Client: My target is a bacterial protein of the GYD domain superfamily: MPTYVMLSKLTEAGRKTVKKKPARTKEVNKEIEAMGGKVLAQYAVLGPYDYISVVEARDNETIARISMELGSRGTVEIMTLAAVSL
My starting binder is this nanobody: ELQLVESGGGLVQAGGSLTVSCAASGFTFSRAYLGWSRQAPGKERELVAMIGPGGRTYYADTVEGRFTISRDNAKNTLYLQMNSLKPEDTAMYYCVAVVWYQDGRLLYSRNYWGQGTQVTVSG

Folding the sequences together gives this model.
């Protein structure tokens, strides 16, 4: 299955959610898996993005649906990279 | 320059029908993955329908069989036909686009949202 790298940046609303509900990130991972994504790795990072998630999904359509679901909540902005194995 | 502008929301009686539209500009519409999300009062937004560049559709279980997503690539317009409306369909409806870009070897996507159009279903 293809691999994608999802780069997420918290919005102002998302930063408030993280303060109020610190376990919310783990709930999001379960939602990704329910939509057909397999989370291979995830990191909080210091830089222009706040999280990096490495996700396997069937195709660009599947990862686009995952991205729409997560991004529509208004807590993150997502940039998704298509990845290839070396 | 990228814009998504929803319209067509309003008040409708339960059991009725309504079509909402999303006019798009600033990206190659025909290659985008497009969708509708909604946010009911007191709830998180949820994706209710998606349509890909090839015309494949996805629907949330709560709307399948009642809602139809479609796209008109000539008019750069996305539609959601909503039939058999229920009070629980009352929400702000948002247009969303996932646009894939290629910059050399880099293939990536970004998400864009409109401002929303209110649909209110009265019993």
């Amino acid at each position: 299955m293809p691999t994608y790298v999802m780069l997420s940046k918290l919005t102002e609303a998302g930063r408030k959610t993280v303060k109020k509900k610190p376990a919310r990130t783990k709930e999001v991972n379960k939602e990704i898996e329910a939509m057909g994504g397999k989370v291979l790795a995830q990191y909080a990072v210091l830089g222009p993005y706040d999280y990096i998630s490495v996700v396997e999904a069937r195709d660009n359509e599947t990862i686009a649906r995952i991205s729409m679901e997560l991004g529509s909540r208004g807590t993150v902005e997502i940039m998704t990279l298509a990845a290839v194995s070396l | 320059e990228l814009q998504l502008v929803e319209s067509g929301g309003g008040l409708v009686q339960a059991g009725g029908s309504l079509t909402v539209s999303c006019a798009a500009s600033g990206f190659t519409f025909s290659r985008a993955y497009l969708g509708w999300s909604r946010q009911a009062p007191g709830k998180e937004r949820e994706l209710v329908a998606m349509i890909g560049p090839g015309g494949r559709t996805y629907y949330a279980d709560t709307v399948e069989g009642r809602f139809t997503i479609s796209r008109d690539n000539a008019k750069n317009t996305l539609y959601l036909q909503m039939n058999s409306l229920k009070p629980e369909d009352t929400a702000m409806y948002y247009c969303v686009a996932v646009v894939w870009y290629q910059d050399g070897r880099l293939l990536y996507s970004r998400n864009y949202w409109g401002q929303g159009t209110q649909v209110t279903v009265s019993g």
Where do they meet?

Consultant: Numbering each chain sequentially, the nanobody covers the target helix from Asn60 to Arg73, while its CDR3 loop pairs with the target strand around Thr80 and Ala82. Every structure and binding effect here is computed, and none is measured. Each round is compared with the template, the best design so far.

Client: Binder Asn111 in CDR3 hydrogen-bonds to the side chain and backbone of target Ser67. Rate Asn111 to Met as a change to binding.

Consultant: Neutral, by prediction, so the template stays. Methionine rests against target Ser67 and Met68, and binder Ser37 gains a hydrogen bond to target Ser72. These gains may offset the lost bonds.

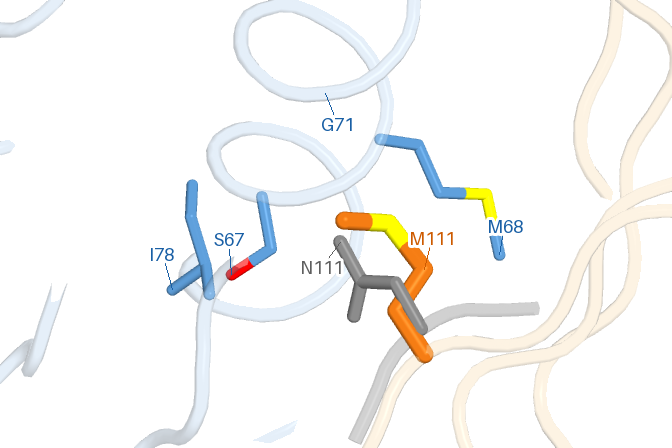
Asn111 to Met, with the old side chain gray, the new one orange, and target Ser67, Met68, Gly71 and Ile78 blue. Throughout, dashed lines are the polar contacts of just the one model drawn; only those that persist from model to model count as bonds in the text.

Client: Binder Val96 in CDR3 touches target Met68. Tell me plainly whether Val96 to Tyr helps or harms.

Consultant: Neither, really, in the model, so valine stays. Tyrosine keeps that contact and hydrogen-bonds to the backbone of target Gly71 and Ser72, but binder Trp113 loses its hold on both, suggesting an even trade.

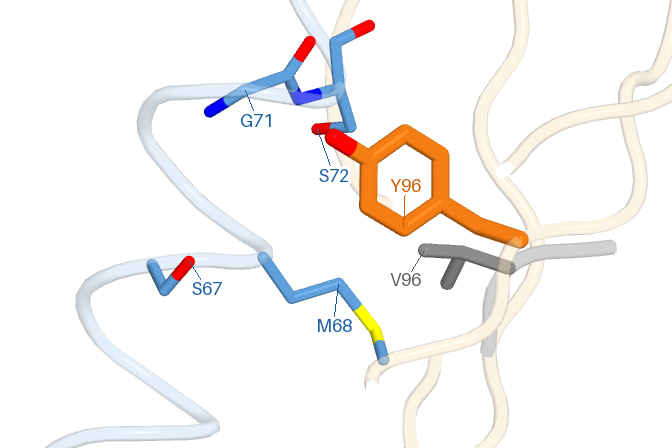
Val96 to Tyr, with target Ser67, Met68, Gly71 and Ser72.

Client: Binder Tyr33 in CDR1 lies against target Asn60, Glu61 and Ala64. Which direction does binding move with Tyr33 to Glu?

Consultant: Upward, by prediction, and Glu33 enters the template. It still touches target Glu61 and Ala64 but loses Asn60, and it puts a negative charge beside that of Glu61. The contacts don't explain the gain.

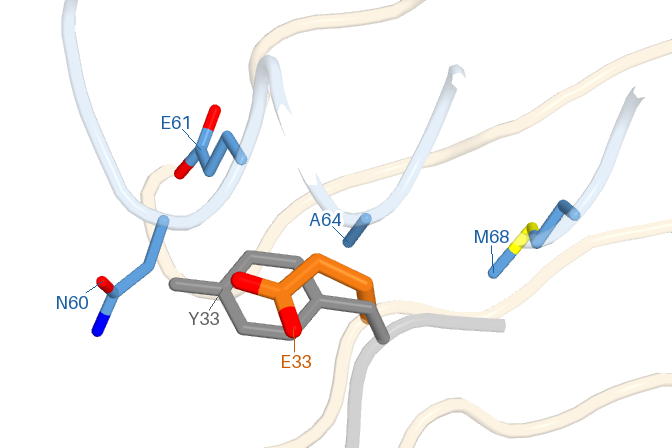
Tyr33 to Glu, with target Asn60, Glu61, Ala64 and Met68.

Client: Binder Arg105 in CDR3 only grazes target Val84. How do you rate Arg105 to Lys?

Consultant: Most likely neutral for predicted binding, and it isn't kept. Lysine finds no lasting contact, but it preserves the charge, and there is probably little to lose here.

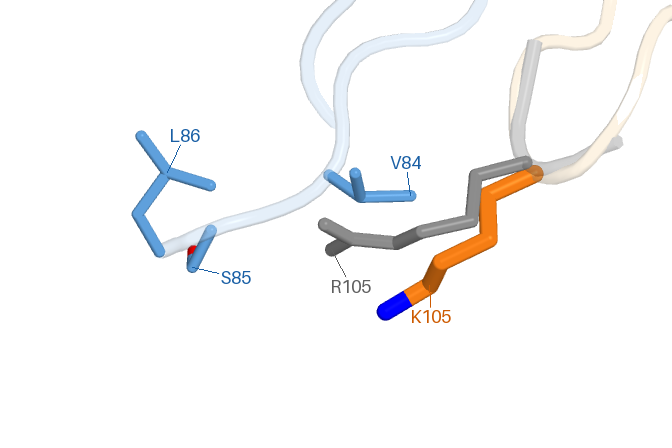
Arg105 to Lys, with target Val84, Ser85 and Leu86.

Client: Binder Ser109 in CDR3 shares a backbone hydrogen bond with target Thr80. Does Ser109 to Ile help or harm?

Consultant: It harms predicted binding greatly, so serine stays. The bond survives and isoleucine presses on target Thr80, but binder Trp100 loses target Tyr4. The branched side chain may crowd its neighbours.

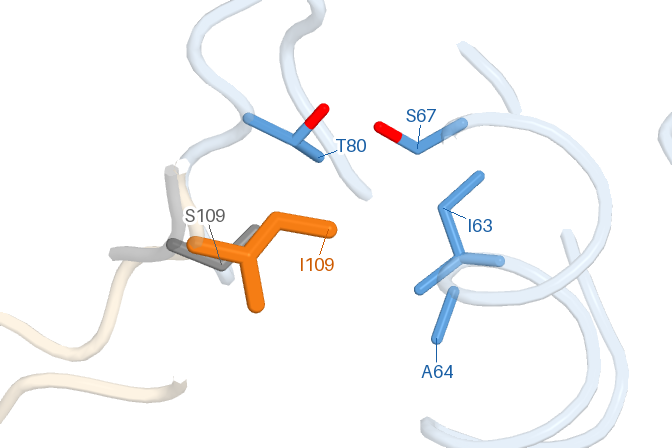
Ser109 to Ile, with target Ile63, Ala64, Ser67 and Thr80.

Client: Binder Glu33 touches target Glu61 and Ala64, and binder Tyr58 in CDR2 leans on target Arg65. Where does binding go with Glu33 to Tyr plus Tyr58 to Gln?

Consultant: Downward, in the model, so neither is kept. Tyrosine regains target Asn60, and glutamine hydrogen-bonds to target Arg65. Undoing the earlier gain at position 33 plausibly contributes, but the glutamine's own effect is unknown.

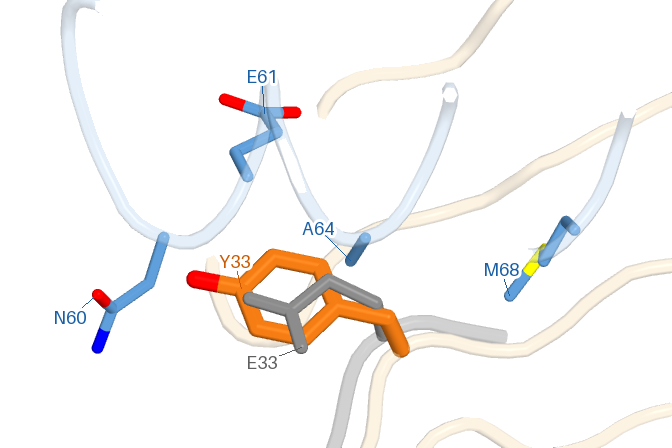
Glu33 to Tyr, with target Asn60, Glu61, Ala64 and Met68.

Client: In CDR3, binder Trp100 sits against target Tyr4, Asn60 and Ile63, while binder Leu107 touches target Ala82 and pairs with its backbone. Rate Trp100 to Ser with Leu107 to Val.

Consultant: Harmful, by prediction, and the template stands. Valine keeps both interactions with target Ala82, whereas serine has no stable partner. I suspect the missing aromatic ring, though this round doesn't separate the changes.

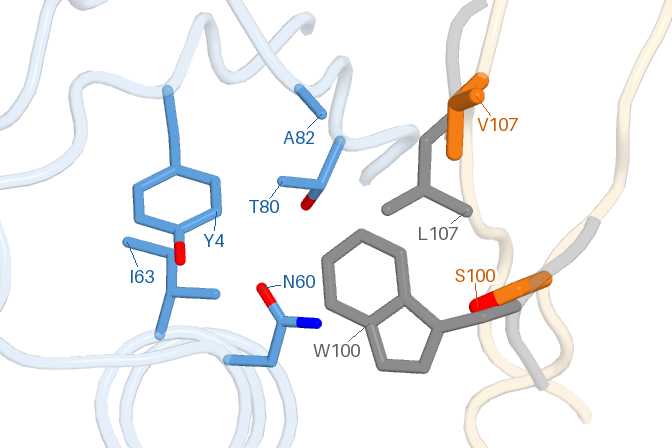
Trp100 to Ser and Leu107 to Val, with target Tyr4, Asn60, Ile63 and Ala82.

Client: Binder Gly52 in CDR2 just brushes target Glu61, as binder Arg105 does target Val84. Plainly, does Gly52 to Arg with Arg105 to Val help or harm?

Consultant: It harms modelled binding severely, and both are dropped. Arginine forms a salt bridge with target Glu61, but binder Glu33 and Met50 stop packing there, and valine makes no lasting contact. Arginine may displace its neighbours, though either change could contribute.

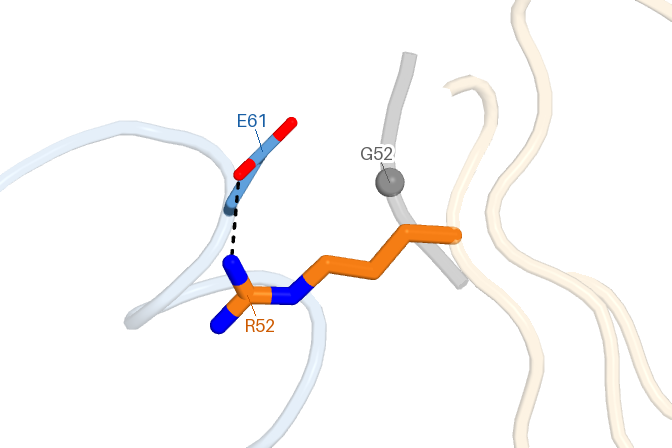
Gly52 to Arg, with target Glu61.

Client: Binder Arg56 in CDR2 forms a salt bridge with target Asp59, close to the like charge of target Arg58. Binder Tyr108 in CDR3 covers target Met79 and Leu81. Which way does binding move with Arg56 to Asn and Tyr108 to His?

Consultant: Downward, as computed, so the template holds. Asparagine trades the bridge for a hydrogen bond to target Glu61, and histidine keeps tyrosine's partners. The cost could be the lost bridge, a smaller and more polar ring on a greasy patch, or both.

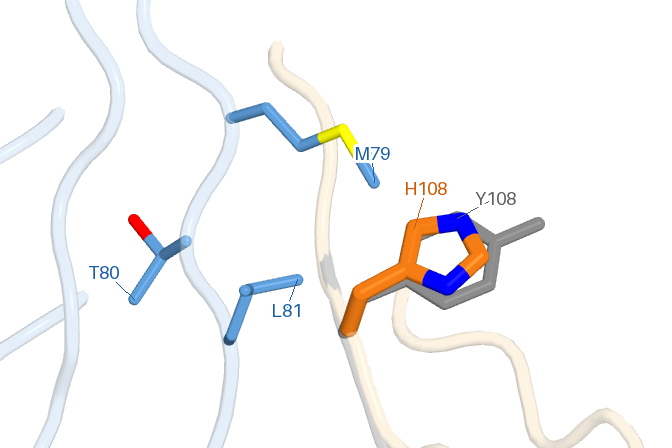
Tyr108 to His, with target Met79, Thr80 and Leu81.

Client: Binder Gly35 in CDR1 scarcely reaches target Met68. Rate Gly35 to Ile.

Consultant: Very harmful, by prediction, so glycine stays. Isoleucine and binder Trp113 now meet target Met68, but binder Leu47 and Met50 lose it. Glycine probably leaves a hollow for that methionine, which isoleucine fills.

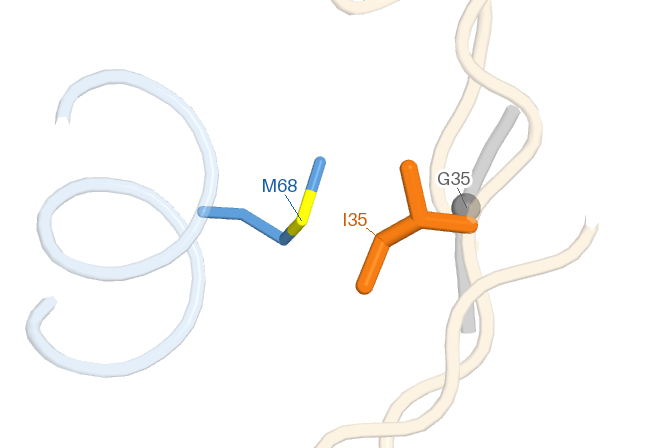
Gly35 to Ile, with target Met68.

Client: Back to binder Gly52 and its faint contact with target Glu61. Does Gly52 to Arg alone help or harm?

Consultant: It harms predicted binding greatly and is discarded. The salt bridge to target Glu61 forms again, and binder Met50 again loses that residue. Arginine is thus enough for a large loss without Val105, perhaps because its bulk outweighs the charge pairing.

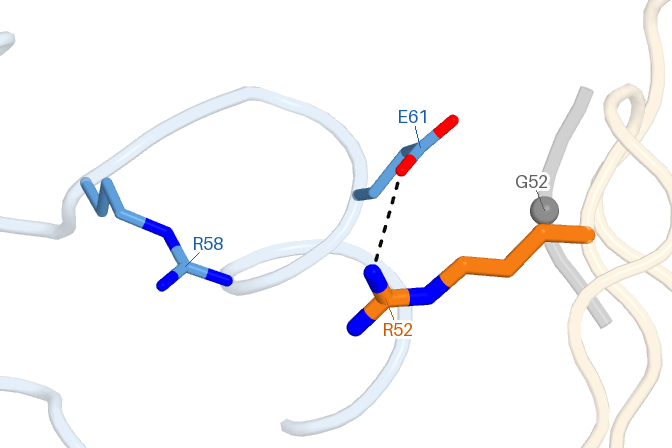
Gly52 to Arg, with target Arg58 and Glu61.

Client: Binder Trp100 contacts target Tyr4, Asn60 and Ile63. Which direction does binding take with Trp100 to Gln?

Consultant: Steeply downward, in the model, so tryptophan stays. Glutamine merely skims target Asn60, and binder Leu107 stops packing against target Ala82. As with serine, a smaller polar side chain seems unable to replace the broad ring.

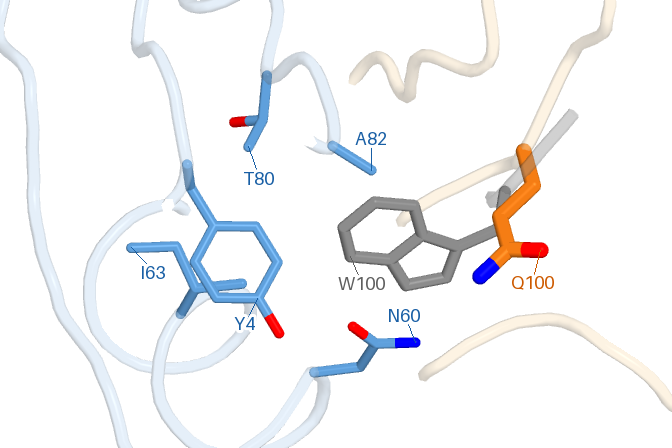
Trp100 to Gln, with target Tyr4, Asn60, Ile63 and Ala82.

Client: Binder Leu107 has its packing and backbone bond with target Ala82. Rate Leu107 to Glu.

Consultant: Beneficial, by prediction, and Glu107 joins the template. It keeps both interactions and adds a hydrogen bond to target Asn60, while binder Leu106 settles against target Val84. Reaching a polar partner without breaking the strand pairing likely explains the gain.

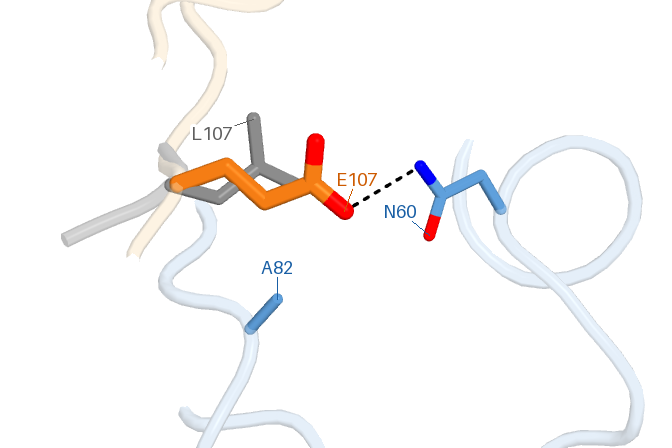
Leu107 to Glu, with target Asn60 and Ala82.

Client: Binder Gly52 still hardly meets target Glu61. Tell me whether Gly52 to Lys helps or harms.

Consultant: It harms computed binding badly, so glycine remains. Lysine touches target Glu61 without a salt bridge, binder Pro53 loses that residue, and binder Arg56 loses its bridge to target Asp59. The loop may need glycine's small size or backbone freedom.

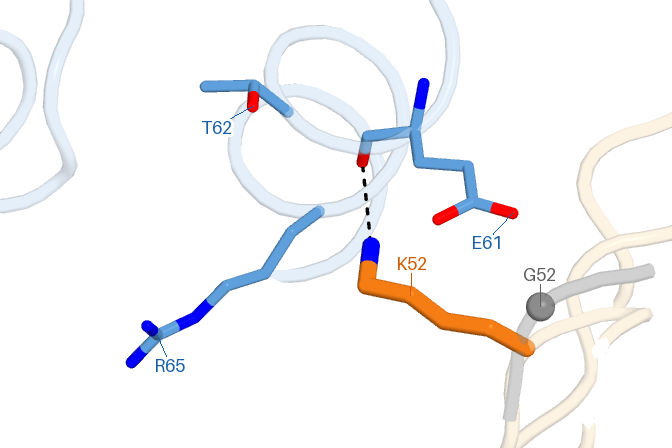
Gly52 to Lys, with target Glu61, Thr62 and Arg65.

Client: Binder Asp103 in CDR3 has no regular partner on the target. Where does binding move with Asp103 to Glu?

Consultant: Nowhere; the prediction stays about flat, and the template is unchanged. Glutamate finds no partner either, so the extra length probably goes unused.

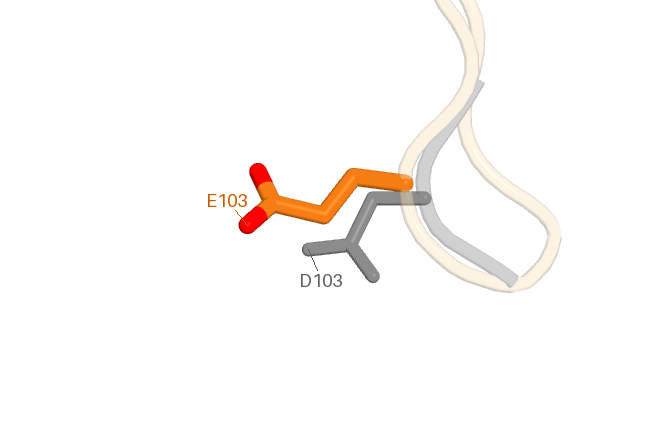
Asp103 to Glu, with no target residue near enough to show.

Client: Binder Glu33 touches target Glu61 and Ala64, and binder Met50 in CDR2 rests on target Arg65 and Met68. Rate Glu33 to Asp with Met50 to Gly.

Consultant: Neutral, as modelled, and neither is adopted. Aspartate keeps target Ala64 and stays near the charge of target Glu61, while glycine gives up methionine's contacts. Those contacts may be dispensable, or the two changes may offset each other.

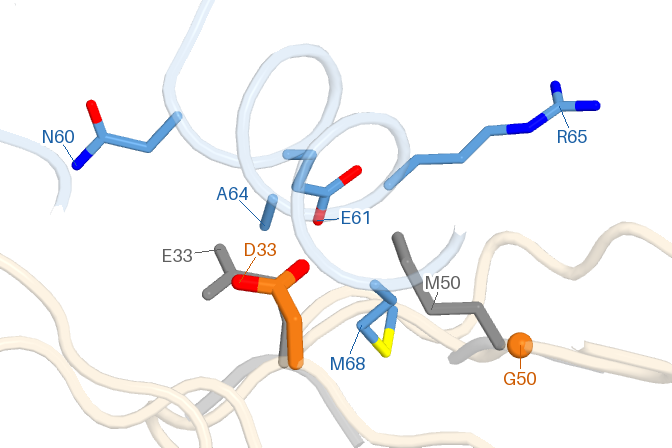
Glu33 to Asp and Met50 to Gly, with target Glu61, Ala64, Arg65 and Met68.

Client: Binder Glu33 sits beside target Glu61, and binder Tyr58 now hydrogen-bonds to target Arg65 and Glu69. Does Glu33 to Arg with Tyr58 to Glu help or harm?

Consultant: It helps predicted binding, and both enter the template. Arginine forms a salt bridge with target Glu61 and lies along target Ala64, Arg65 and Met68. The new glutamate bridges to target Arg65, although binder Arg56 loses its salt bridges. Matching both helix charges is the likely benefit, but neither change can be credited alone.

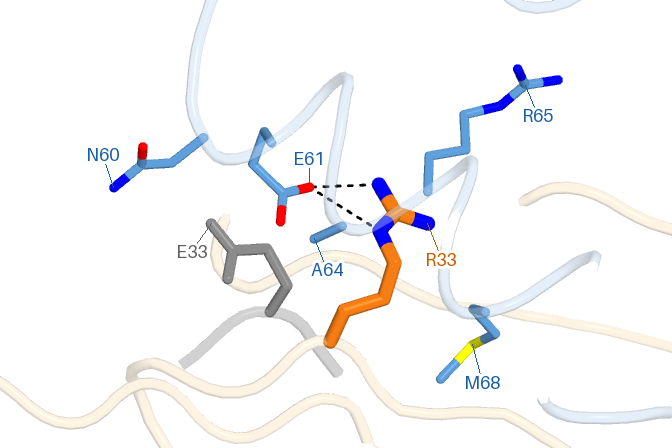
Glu33 to Arg, with target Glu61, Ala64, Arg65 and Met68.

Client: Binder Arg33 has that bridge to target Glu61, which binder Pro53 in CDR2 also touches. Which direction does binding move with Arg33 to Tyr and Pro53 to Arg?

Consultant: Sharply downward, by prediction, so both are rejected. Tyrosine touches only target Glu61 and Ala64, with no salt bridge, and the new arginine finds no stable contact. Losing the bridge or proline's rigidity could each matter.

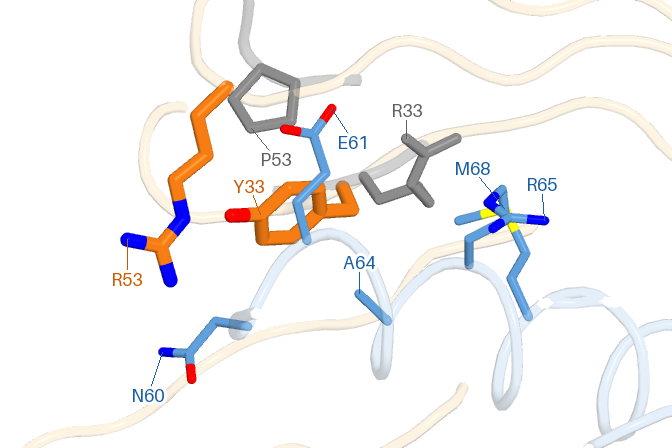
Arg33 to Tyr and Pro53 to Arg, with target Glu61, Ala64, Arg65 and Met68.

Client: Which design comes out best overall?

Consultant: The one carrying Tyr33 to Arg, Tyr58 to Glu and Leu107 to Glu. It is predicted to bind far better than the start, with a confidently modelled interface: ELQLVESGGGLVQAGGSLTVSCAASGFTFSRARLGWSRQAPGKERELVAMIGPGGRTEYADTVEGRFTISRDNAKNTLYLQMNSLKPEDTAMYYCVAVVWYQDGRLEYSRNYWGQGTQVTVSG

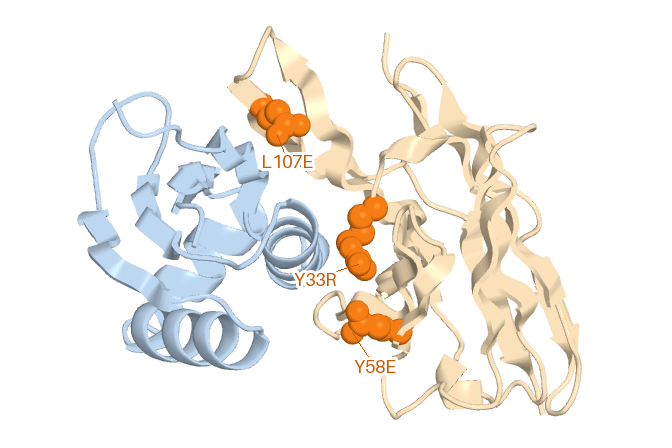
The final complex, with the target pale blue, the binder pale orange and side chains that differ from the start as orange spheres.

Client: What does this target want from a binder?

Consultant: Along the helix, the predictions favor complementary charges: binder Arg33 and Glu58, taken together, facing target Glu61 and Arg65. They favor a large aromatic at binder position 100 against target Asn60 and Ile63, and the best design keeps hydrophobic binder Leu47, Val96 and Val98 around target Met68.

Along the strand, they favor backbone pairing through binder positions 107 and 109, with glutamate at 107 reaching target Asn60 and a small serine at 109. Between them, binder Tyr108 covers target Met79 and Leu81.

They argue against smaller polar replacements for binder Trp100, and against bulk at binder Gly35, Gly52 or Ser109, even where it adds a contact or a salt bridge.